Editing a nanobody against a molybdopterin synthase sulfur carrier subunit

The starting design is a 126-residue nanobody that sits mostly against helices of its target, the molybdopterin synthase sulfur carrier subunit from Chloroflexota. All structures and binding outcomes here are computed, with no experiment behind them.

Target: MKVTVKTFAALRDIIGSANVEIDVSSDATVREVLIAVNEIYPKMDKIASQIMIAVNMEYVDLDHAVHQNDEVALIPPVSGGSK

Starting nanobody: QVQLVESGGGPVEAGGSLRLSCAASGRNFDNALMAWFRQAPGKEREFLSVLNWNNGISSIADSVKGRFTMSRDPAKITVYLQMNGLKPEDTAVYYCAARPRGPYRPLRTPGNYDDWGQGTQVTVSS

Structure prediction before any mutation:
């Protein structure tokens, strides 16, 4: 299934892309999406545990299920890197 | 290329626990993905879990969520599969797999992993 990943603000500058589409399994969670995006953007290795994640504009944890055409937003840490 | 050696399999009673180990040796673990699969008799390989080596973030298949946990020890260059609450239907050969950094490929497909261990048998008796 297809999931769109969006990056914002300073995170977009760090990893160099605003949007990417990925194919994940039908029973995937945000964890699988984060691992997939991290493979594409290796600079995420150091910050992956610190980012916040929203699915369709709602903050979620890594165990949240994802569905076809969901938009997953990667949001930089609130302190130090969010601006 | 990565060499993978699984251990920790064996017979276990239903409800018991096992910890499988996969010792890795070789080069270039930057952005490496490590995974566990299993294959029961007469079935295709089933995805269980995947872990990003660099940051330790892992994902677990729904079928074993809450019972199985994947982890790593960077000092020993080893990944683990902790299996609790084992059932007879968990009987299978368990495989460790790895793939190097490259273009994104679906994480749950066995054909997308380049390196495989020999497998370790887990047999759960009732």
């Amino acid at each position: 299934m297809k999931v769109t990943v969006k990056t914002f603000a300073a995170l977009r500058d760090i990893i160099g892309s605003a949007n990417v589409e990925i194919d994940v399994s039908s029973d995937a969670t945000v964890r699988e999406v984060l691992i997939a995006v991290n493979e594409i953007y290796p600079k995420m290795d150091k910050i992956a545990s610190q980012i916040m994640i929203a699915v369709n504009m709602e903050y979620v944890d890594l165990d949240h299920a994802v569905h076809q055409n969901d938009e997953v937003a990667l949001i930089p840490p609130v302190s130090g890197g969010s601006k | 290329q990565v060499q993978l050696v699984e251990s920790g399999g064996g017979p276990v009673e239903a409800g018991g626990s096992l910890r499988l180990s996969c010792a890795a040796s070789g080069r270039n673990f930057d952005n490496a993905l490590m995974a566990w699969f299993r294959q029961a008799p007469g079935k295709e390989r089933e995805f269980l879990s995947v872990l990003n080596w660099n940051n330790g973030i892992s994902s677990i298949a729904d079928s074993v969520k809450g019972r199985f946990t994947m982890s790593r020890d960077p000092a020993k260059i080893t990944v683990y599969l902790q299996m609790n609450g084992l059932k007879p239907e968990d009987t299978a050969v368990y495989y460790c797999a790895a793939r190097p950094r490259g273009p994104y490929r679906p994480l749950r497909t066995p054909g997308n992993y380049d390196d495989w261990g020999q497998g370790t048998q887990v047999t759960v008796s009732s």

Numbering runs sequentially along each chain. The binder's CDR2 lies along target Arg31, Ile35, Asn38 and Asp45, while CDR3 stretches from target Asp23 to Pro42, meeting several acidic side chains. Each variant is built on the best design so far, the incumbent, and compared with it.

N31R+Y104F changes binder Asn31, which grazes target Glu39 and Asp45, and Tyr104, which lies against target Ala36 and Ile40 and hydrogen-bonds to the Asp23 backbone. The predicted verdict is strongly detrimental. No reliable pose emerges, so the lost hydroxyl and the added charge both remain suspects.

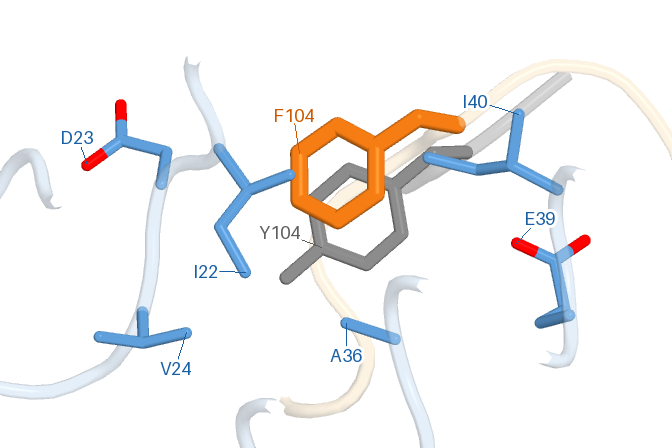
Y104F near target Asp23, Ala36 and Ile40, with the old side chain gray, the new one orange and target residues blue. Only one of the repeated predictions is pictured each time, with dashes for its possible hydrogen bonds; a bond that most other predictions lack is treated as absent in the text.

S58N+R101W+Y104I replaces binder Ser58, at the fringe of target Arg31 and Ile35, Arg101, resting on target Pro42, and Tyr104 again. Its modelled grip is far looser. The binder cannot be placed with confidence, though losing a positive charge beside an acidic surface is a plausible cause.

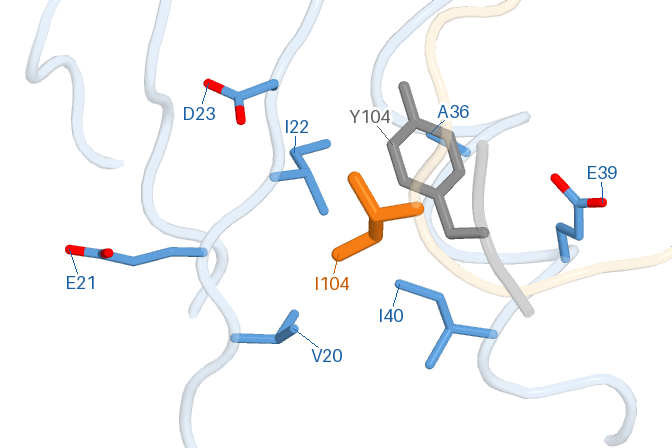
Y104I overlaid on the incumbent's pose, near target Ile22, Asp23 and Ile40.

Consider N54Y+R101I, which replaces binder Asn54, hydrogen-bonded to target Asp45, and Arg101 on target Pro42. Predicted affinity is lowered. The pose is uncertain, but two bulkier or greasier groups near Asp45 presumably suit it less than the original polar pair.

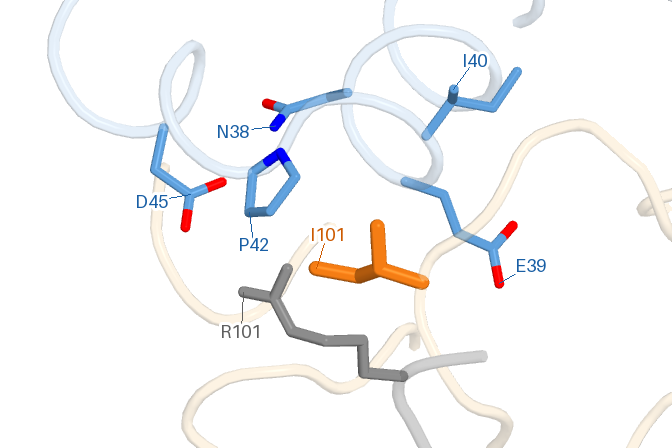
R101I overlaid on the incumbent's pose, near target Glu39, Pro42 and Asp45.

S59F+Y104D changes binder Ser59, against target Arg31 and Glu32, and Tyr104, against target Ala36 and Ile40. The binder is expected to bind more tightly, and this becomes the incumbent. Phe59 keeps the same partners, perhaps covering more of their aliphatic stems. Asp104 retains the bond to the target's Asp23 backbone and touches Ile22, Asp23 and Ile40, while binder Arg105 gains a salt bridge to target Glu39. Either edit could be responsible.

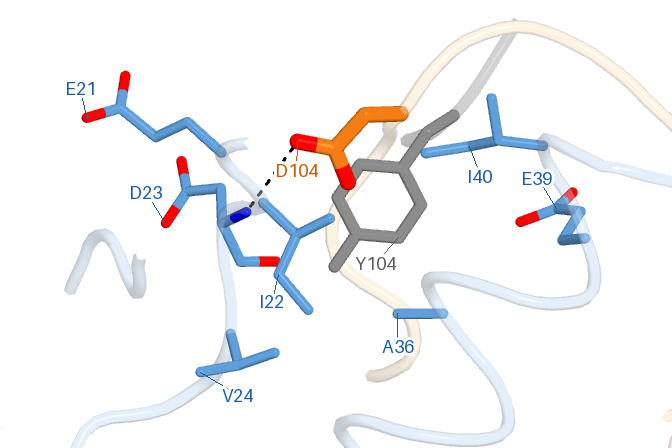
Y104D near target Ile22, Asp23 and Ile40.

F59K+P100K+R108N replaces binder Phe59 on target Arg31 and Glu32, Pro100 at the edge of target Glu39, and Arg108, which hydrogen-bonds to target Ser25 and forms salt bridges with Asp27 and Glu32. The computed effect is severely harmful, with no dependable pose. Asparagine cannot supply Arg108's charge, and Lys59 may be repelled by target Arg31.

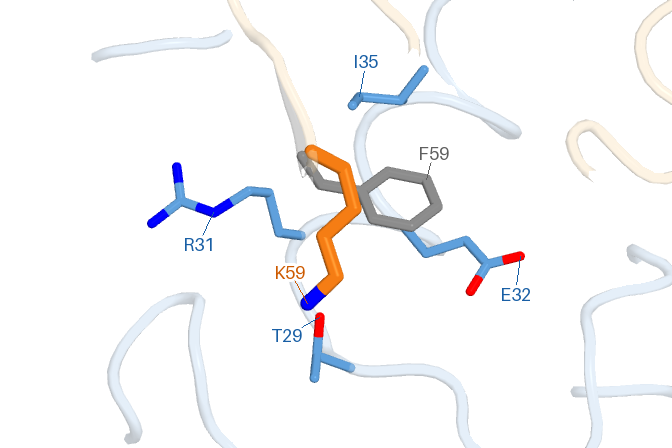
F59K overlaid on the incumbent's pose, near target Arg31 and Glu32.

N55H+R101H alters two polar contacts. In the incumbent, binder Asn55 hydrogen-bonds to target Asn38 and the Asp45 backbone. Binder Arg101 bonds to the backbone of target Asn38 and Glu39, rests on Pro42 and pairs with Asp45. The predicted hold is much weaker and the placement unresolved. Histidine probably lacks the reach and charge to do arginine's several jobs.

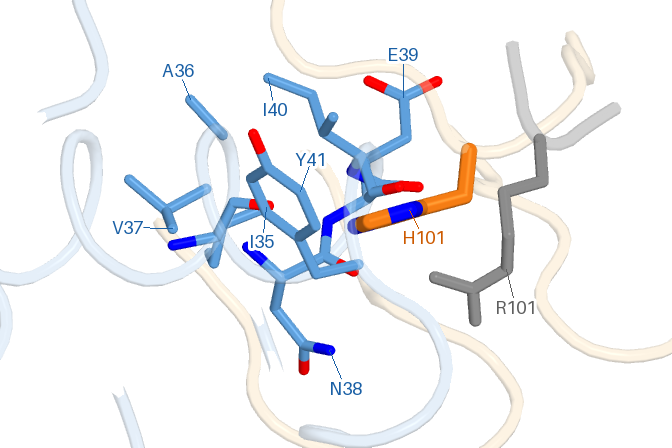
R101H overlaid on the incumbent's pose, near target Asn38 and Glu39.

Take I57R+P100V+R108E. Binder Ile57 touches target Ile35, Ala48 and Ser49, Pro100 skims target Glu39, and Arg108 pairs with target Asp27 and Glu32. Modelled affinity falls sharply. There is no trustworthy pose, but an acid facing two acids and a charge on a largely nonpolar patch both look costly.

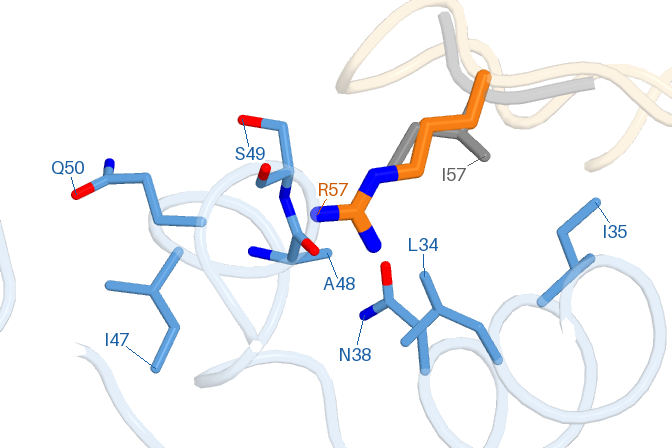
I57R overlaid on the incumbent's pose, near target Leu34, Ile35 and Ala48.

F59K+R101K+R108Y changes the binder residues facing target Arg31, Asp45 and Asp27, respectively. Binding is expected to be far weaker, and the complex is poorly defined. Lysine preserves the charge at 101, though with fewer hydrogen-bonding options, and tyrosine removes it at 108.

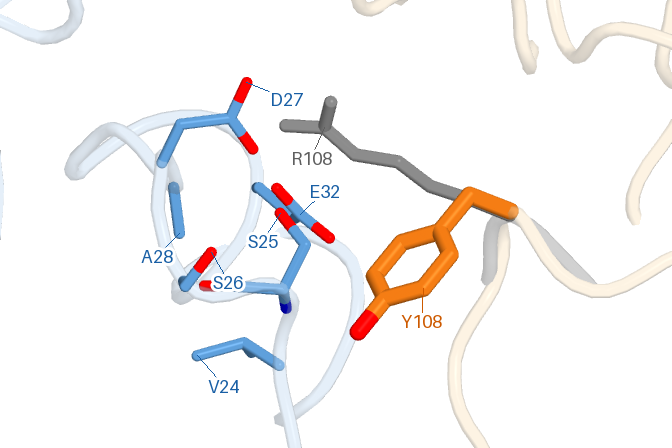
R108Y overlaid on the incumbent's pose, near target Ser25, Asp27 and Glu32.

N54S+R108H swaps the binder's hydrogen bond partner for target Asp45 and its salt bridge partner for Asp27 and Glu32. The prediction is strongly unfavorable, without a credible pose. Both replacements are shorter and may fail to reach those acids.

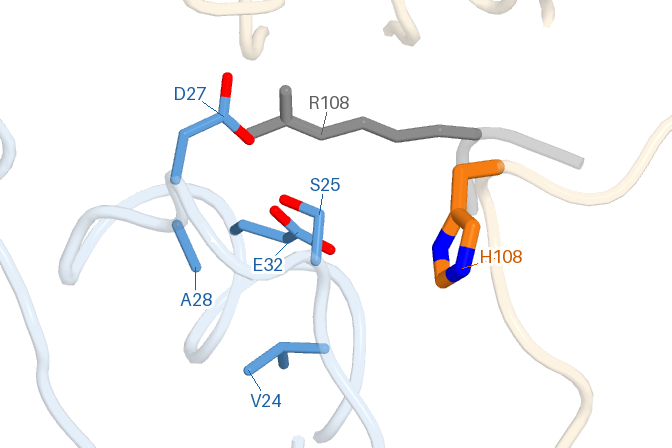
R108H near target Ser25, Asp27 and Glu32.

S58I+L107N+R108N changes the peripheral binder Ser58, Leu107 on target Ile35 and Ala36, and the salt-bridging Arg108. The computed grip is much looser. No pose is reliable, but the variant gives up a hydrophobic side chain and a charged one side by side, probably weakening CDR3's footing.

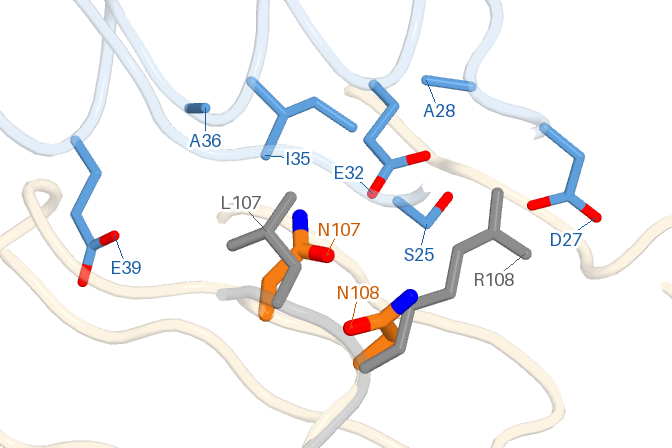
L107N and R108N overlaid on the incumbent's pose, near target Asp27, Glu32, Ile35 and Ala36.

Consider L33G+N55K+F59Y, where binder Leu33 leans on target Glu39, Asn55 bonds to target Asn38 and Asp45, and Phe59 covers target Arg31 and Glu32. Predicted affinity drops steeply and the placement is unclear. Losing Leu33's bulk or Asn55's amide could explain it, so the modest change to tyrosine cannot be judged alone.

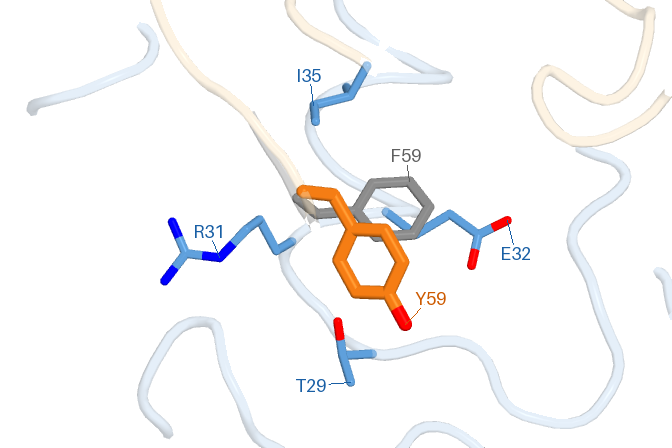
F59Y overlaid on the incumbent's pose, near target Arg31 and Glu32.

S58P+P106L edits binder Ser58, lightly touching target Arg31 and Ile35, and Pro106, lightly touching target Asp23. The binder is expected to bind far less tightly, with no convincing pose. Such slight contacts do not explain this; a new proline may distort the CDR2 backbone.

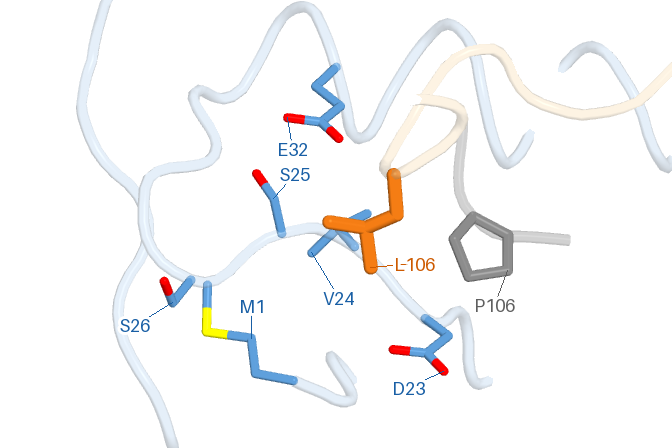
P106L overlaid on the incumbent's pose, near target Asp23, Val24 and Ser25.

F59N+D104W replaces binder Phe59, on target Arg31 and Glu32, and Asp104, beside target Ile22, Asp23 and Ile40. The modelled result is very detrimental and the pose undetermined. Asparagine offers less surface at 59, and tryptophan may be too large at 104, although the starting pose does accommodate tyrosine.

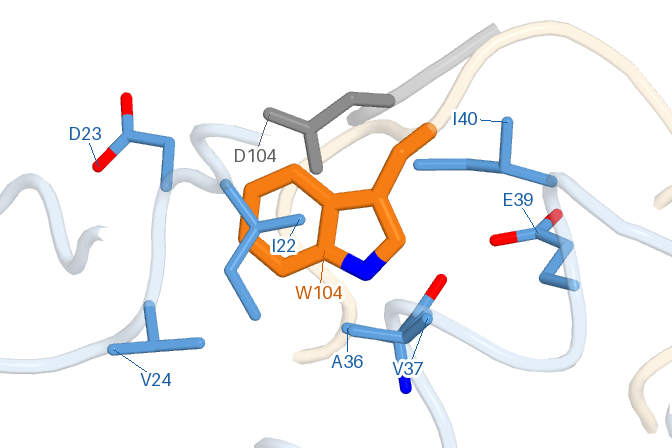
D104W overlaid on the incumbent's pose, near target Ile22, Asp23 and Ile40.

R99K+R108N changes binder Arg99, salt-bridged to target Glu39, and Arg108, bridged to target Asp27 and Glu32. Its predicted grip is far looser, again with no firm placement. Since lysine keeps the charge at 99, Arg108 is the likelier loss: every variant replacing it so far fares badly, though always with other edits.

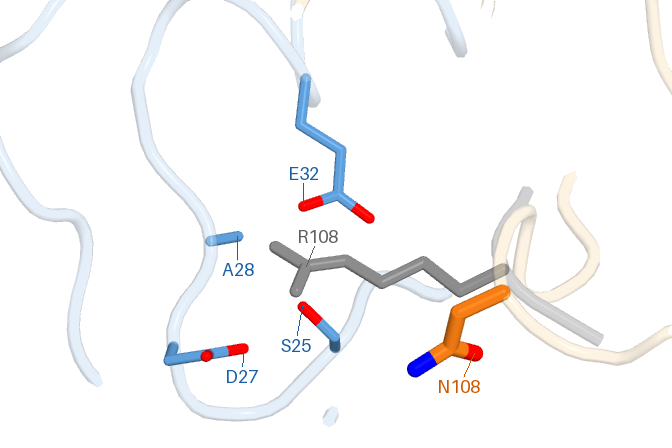
R108N overlaid on the incumbent's pose, near target Asp27 and Glu32.

Take L33Y+S58Q, at binder Leu33 against target Glu39 and Ser58 near target Arg31 and Ile35. Computed affinity is greatly reduced. Both side chains grow, so crowding is possible, but there is no dependable pose to confirm it.

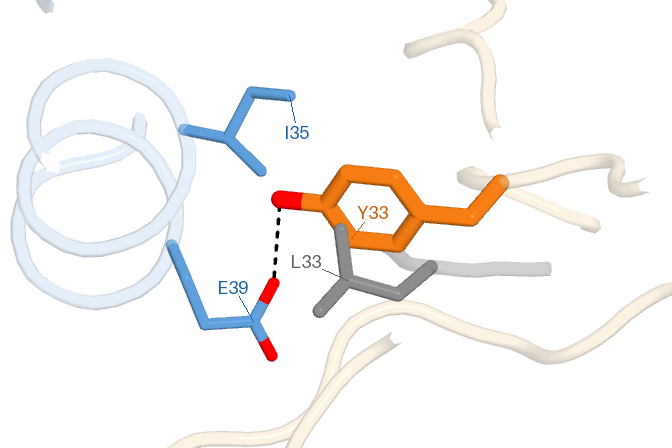
L33Y near target Ile35 and Glu39.

V50I+N55D changes binder Val50, which just brushes target Ile35, and Asn55, bonded to target Asn38 and the Asp45 backbone. Much weaker binding is expected, and the binder has no settled position. Aspartate probably hurts by removing a hydrogen bond donor and putting negative charge near target Asp45.

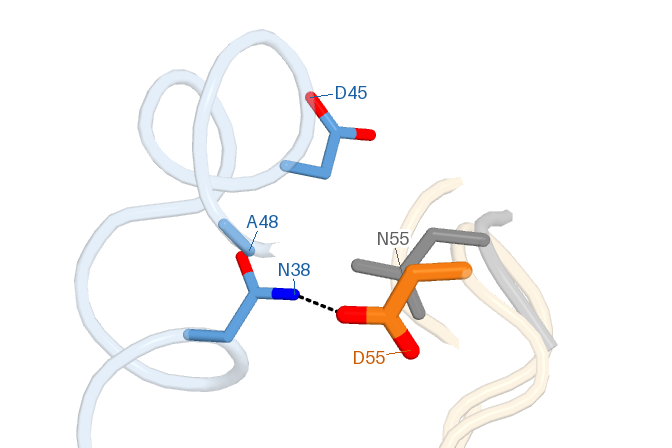
N55D near target Asn38, Asp45 and Ala48.

I57L+P100K+D104N changes binder Ile57 on target Ile35, Ala48 and Ser49, Pro100 near target Glu39, and Asp104 along target Ile22, Asp23 and Ile40. The predicted verdict is beneficial, and all three edits enter the incumbent. Leu57 now contacts target Leu34 and Ile35, while Lys100 only grazes Glu39. Asn104 keeps the Asp23 backbone bond and the contacts with Ile22 and Ile40. Shedding negative charge beside target Asp23 may help, as may Leu57's hydrophobic fit, but neither is isolated.

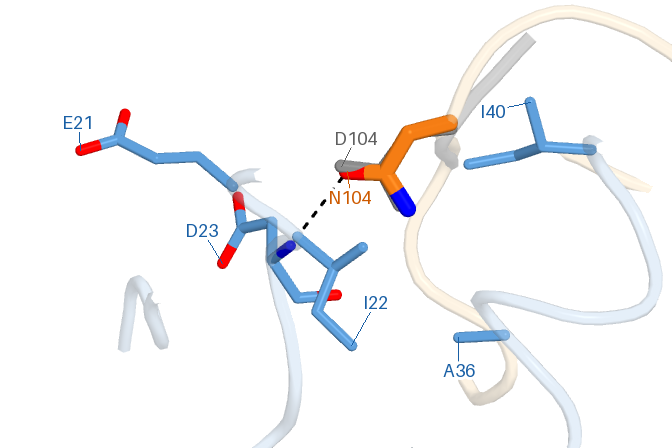
D104N near target Ile22, Asp23 and Ile40.

N52D+F59S changes binder Asn52, hydrogen-bonded to target Asn38, and Phe59 on target Arg31 and Glu32. The modelled grip is looser. Asp52 loses that bond and sits near the like charge of target Asp45, while Ser59 touches only Arg31. Binder Asn55 also loses both hydrogen bonds, and Arg101 its salt bridge to Asp45, suggesting that repulsion unsettles the surrounding network.

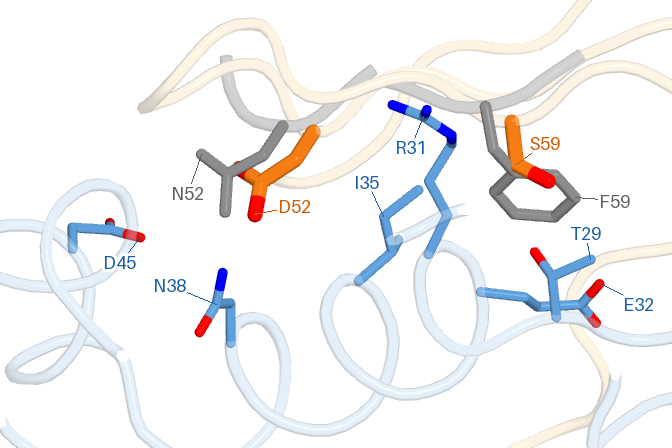
N52D and F59S near target Arg31, Glu32, Asn38 and Asp45.

Consider L33M+P106N, with binder Leu33 against target Glu39 and Pro106 now against target Asp23. Predicted affinity is raised, making this the incumbent. Met33 stays on Glu39, Asn106 only skirts target residues 23 to 25, and binder Asn104 gains a bond to the target's Glu21 backbone. However, binder Arg105 loses its bridge to Glu39 and Arg108 its bond to Ser25. These mixed changes do not clearly explain the gain, though removing proline may let CDR3 settle differently.

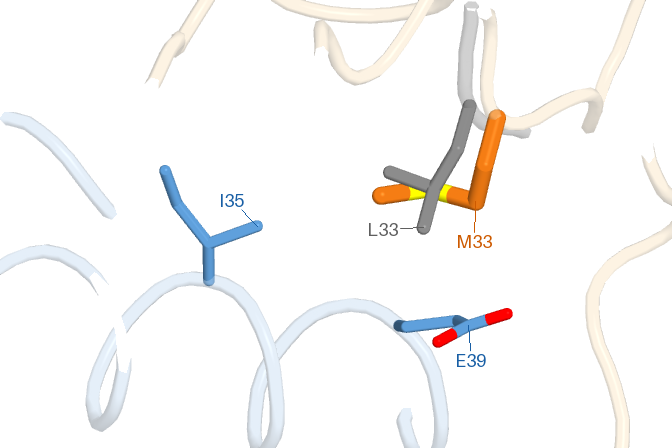
L33M near target Ile35 and Glu39.

The overall best design carries L33M+I57L+S59F+P100K+Y104N+P106N. It is predicted to bind far better than the start, with moderate confidence in its interface.

Final nanobody: QVQLVESGGGPVEAGGSLRLSCAASGRNFDNAMMAWFRQAPGKEREFLSVLNWNNGLSFIADSVKGRFTMSRDPAKITVYLQMNGLKPEDTAVYYCAARKRGPNRNLRTPGNYDDWGQGTQVTVSS

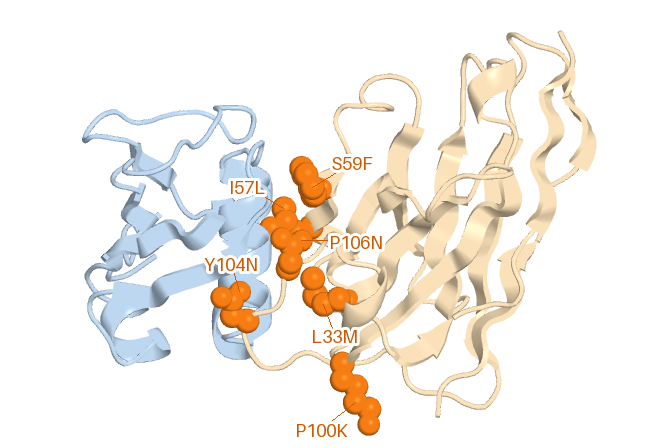
The final complex, with the target pale blue, the binder pale orange and side chains that differ from the start as orange spheres.

Against this target, the predictions favor positive charge in CDR3: binder Arg99 at target Glu39, Arg101 at Asp45 and the nearby backbone, and Arg108 at Asp27 and Glu32. They also favor neutral amides at binder 52, 54 and 55 to bond with target Asn38 and Asp45. Hydrophobic side chains carry the rest, with binder Leu57 and Leu107 around target Ile35, Phe59 over Arg31 and Glu32, and Met33 against Glu39. At binder 104, the best designs use a small polar residue beside the target's strand, with asparagine in the final one.

The predictions argue against replacing those arginines, adding acids near target Asp45, putting large nonpolar groups at binder 104, and disturbing binder Ser58 despite its slight contacts. Because every variant combines edits, these preferences are inferred from patterns rather than established for any single residue.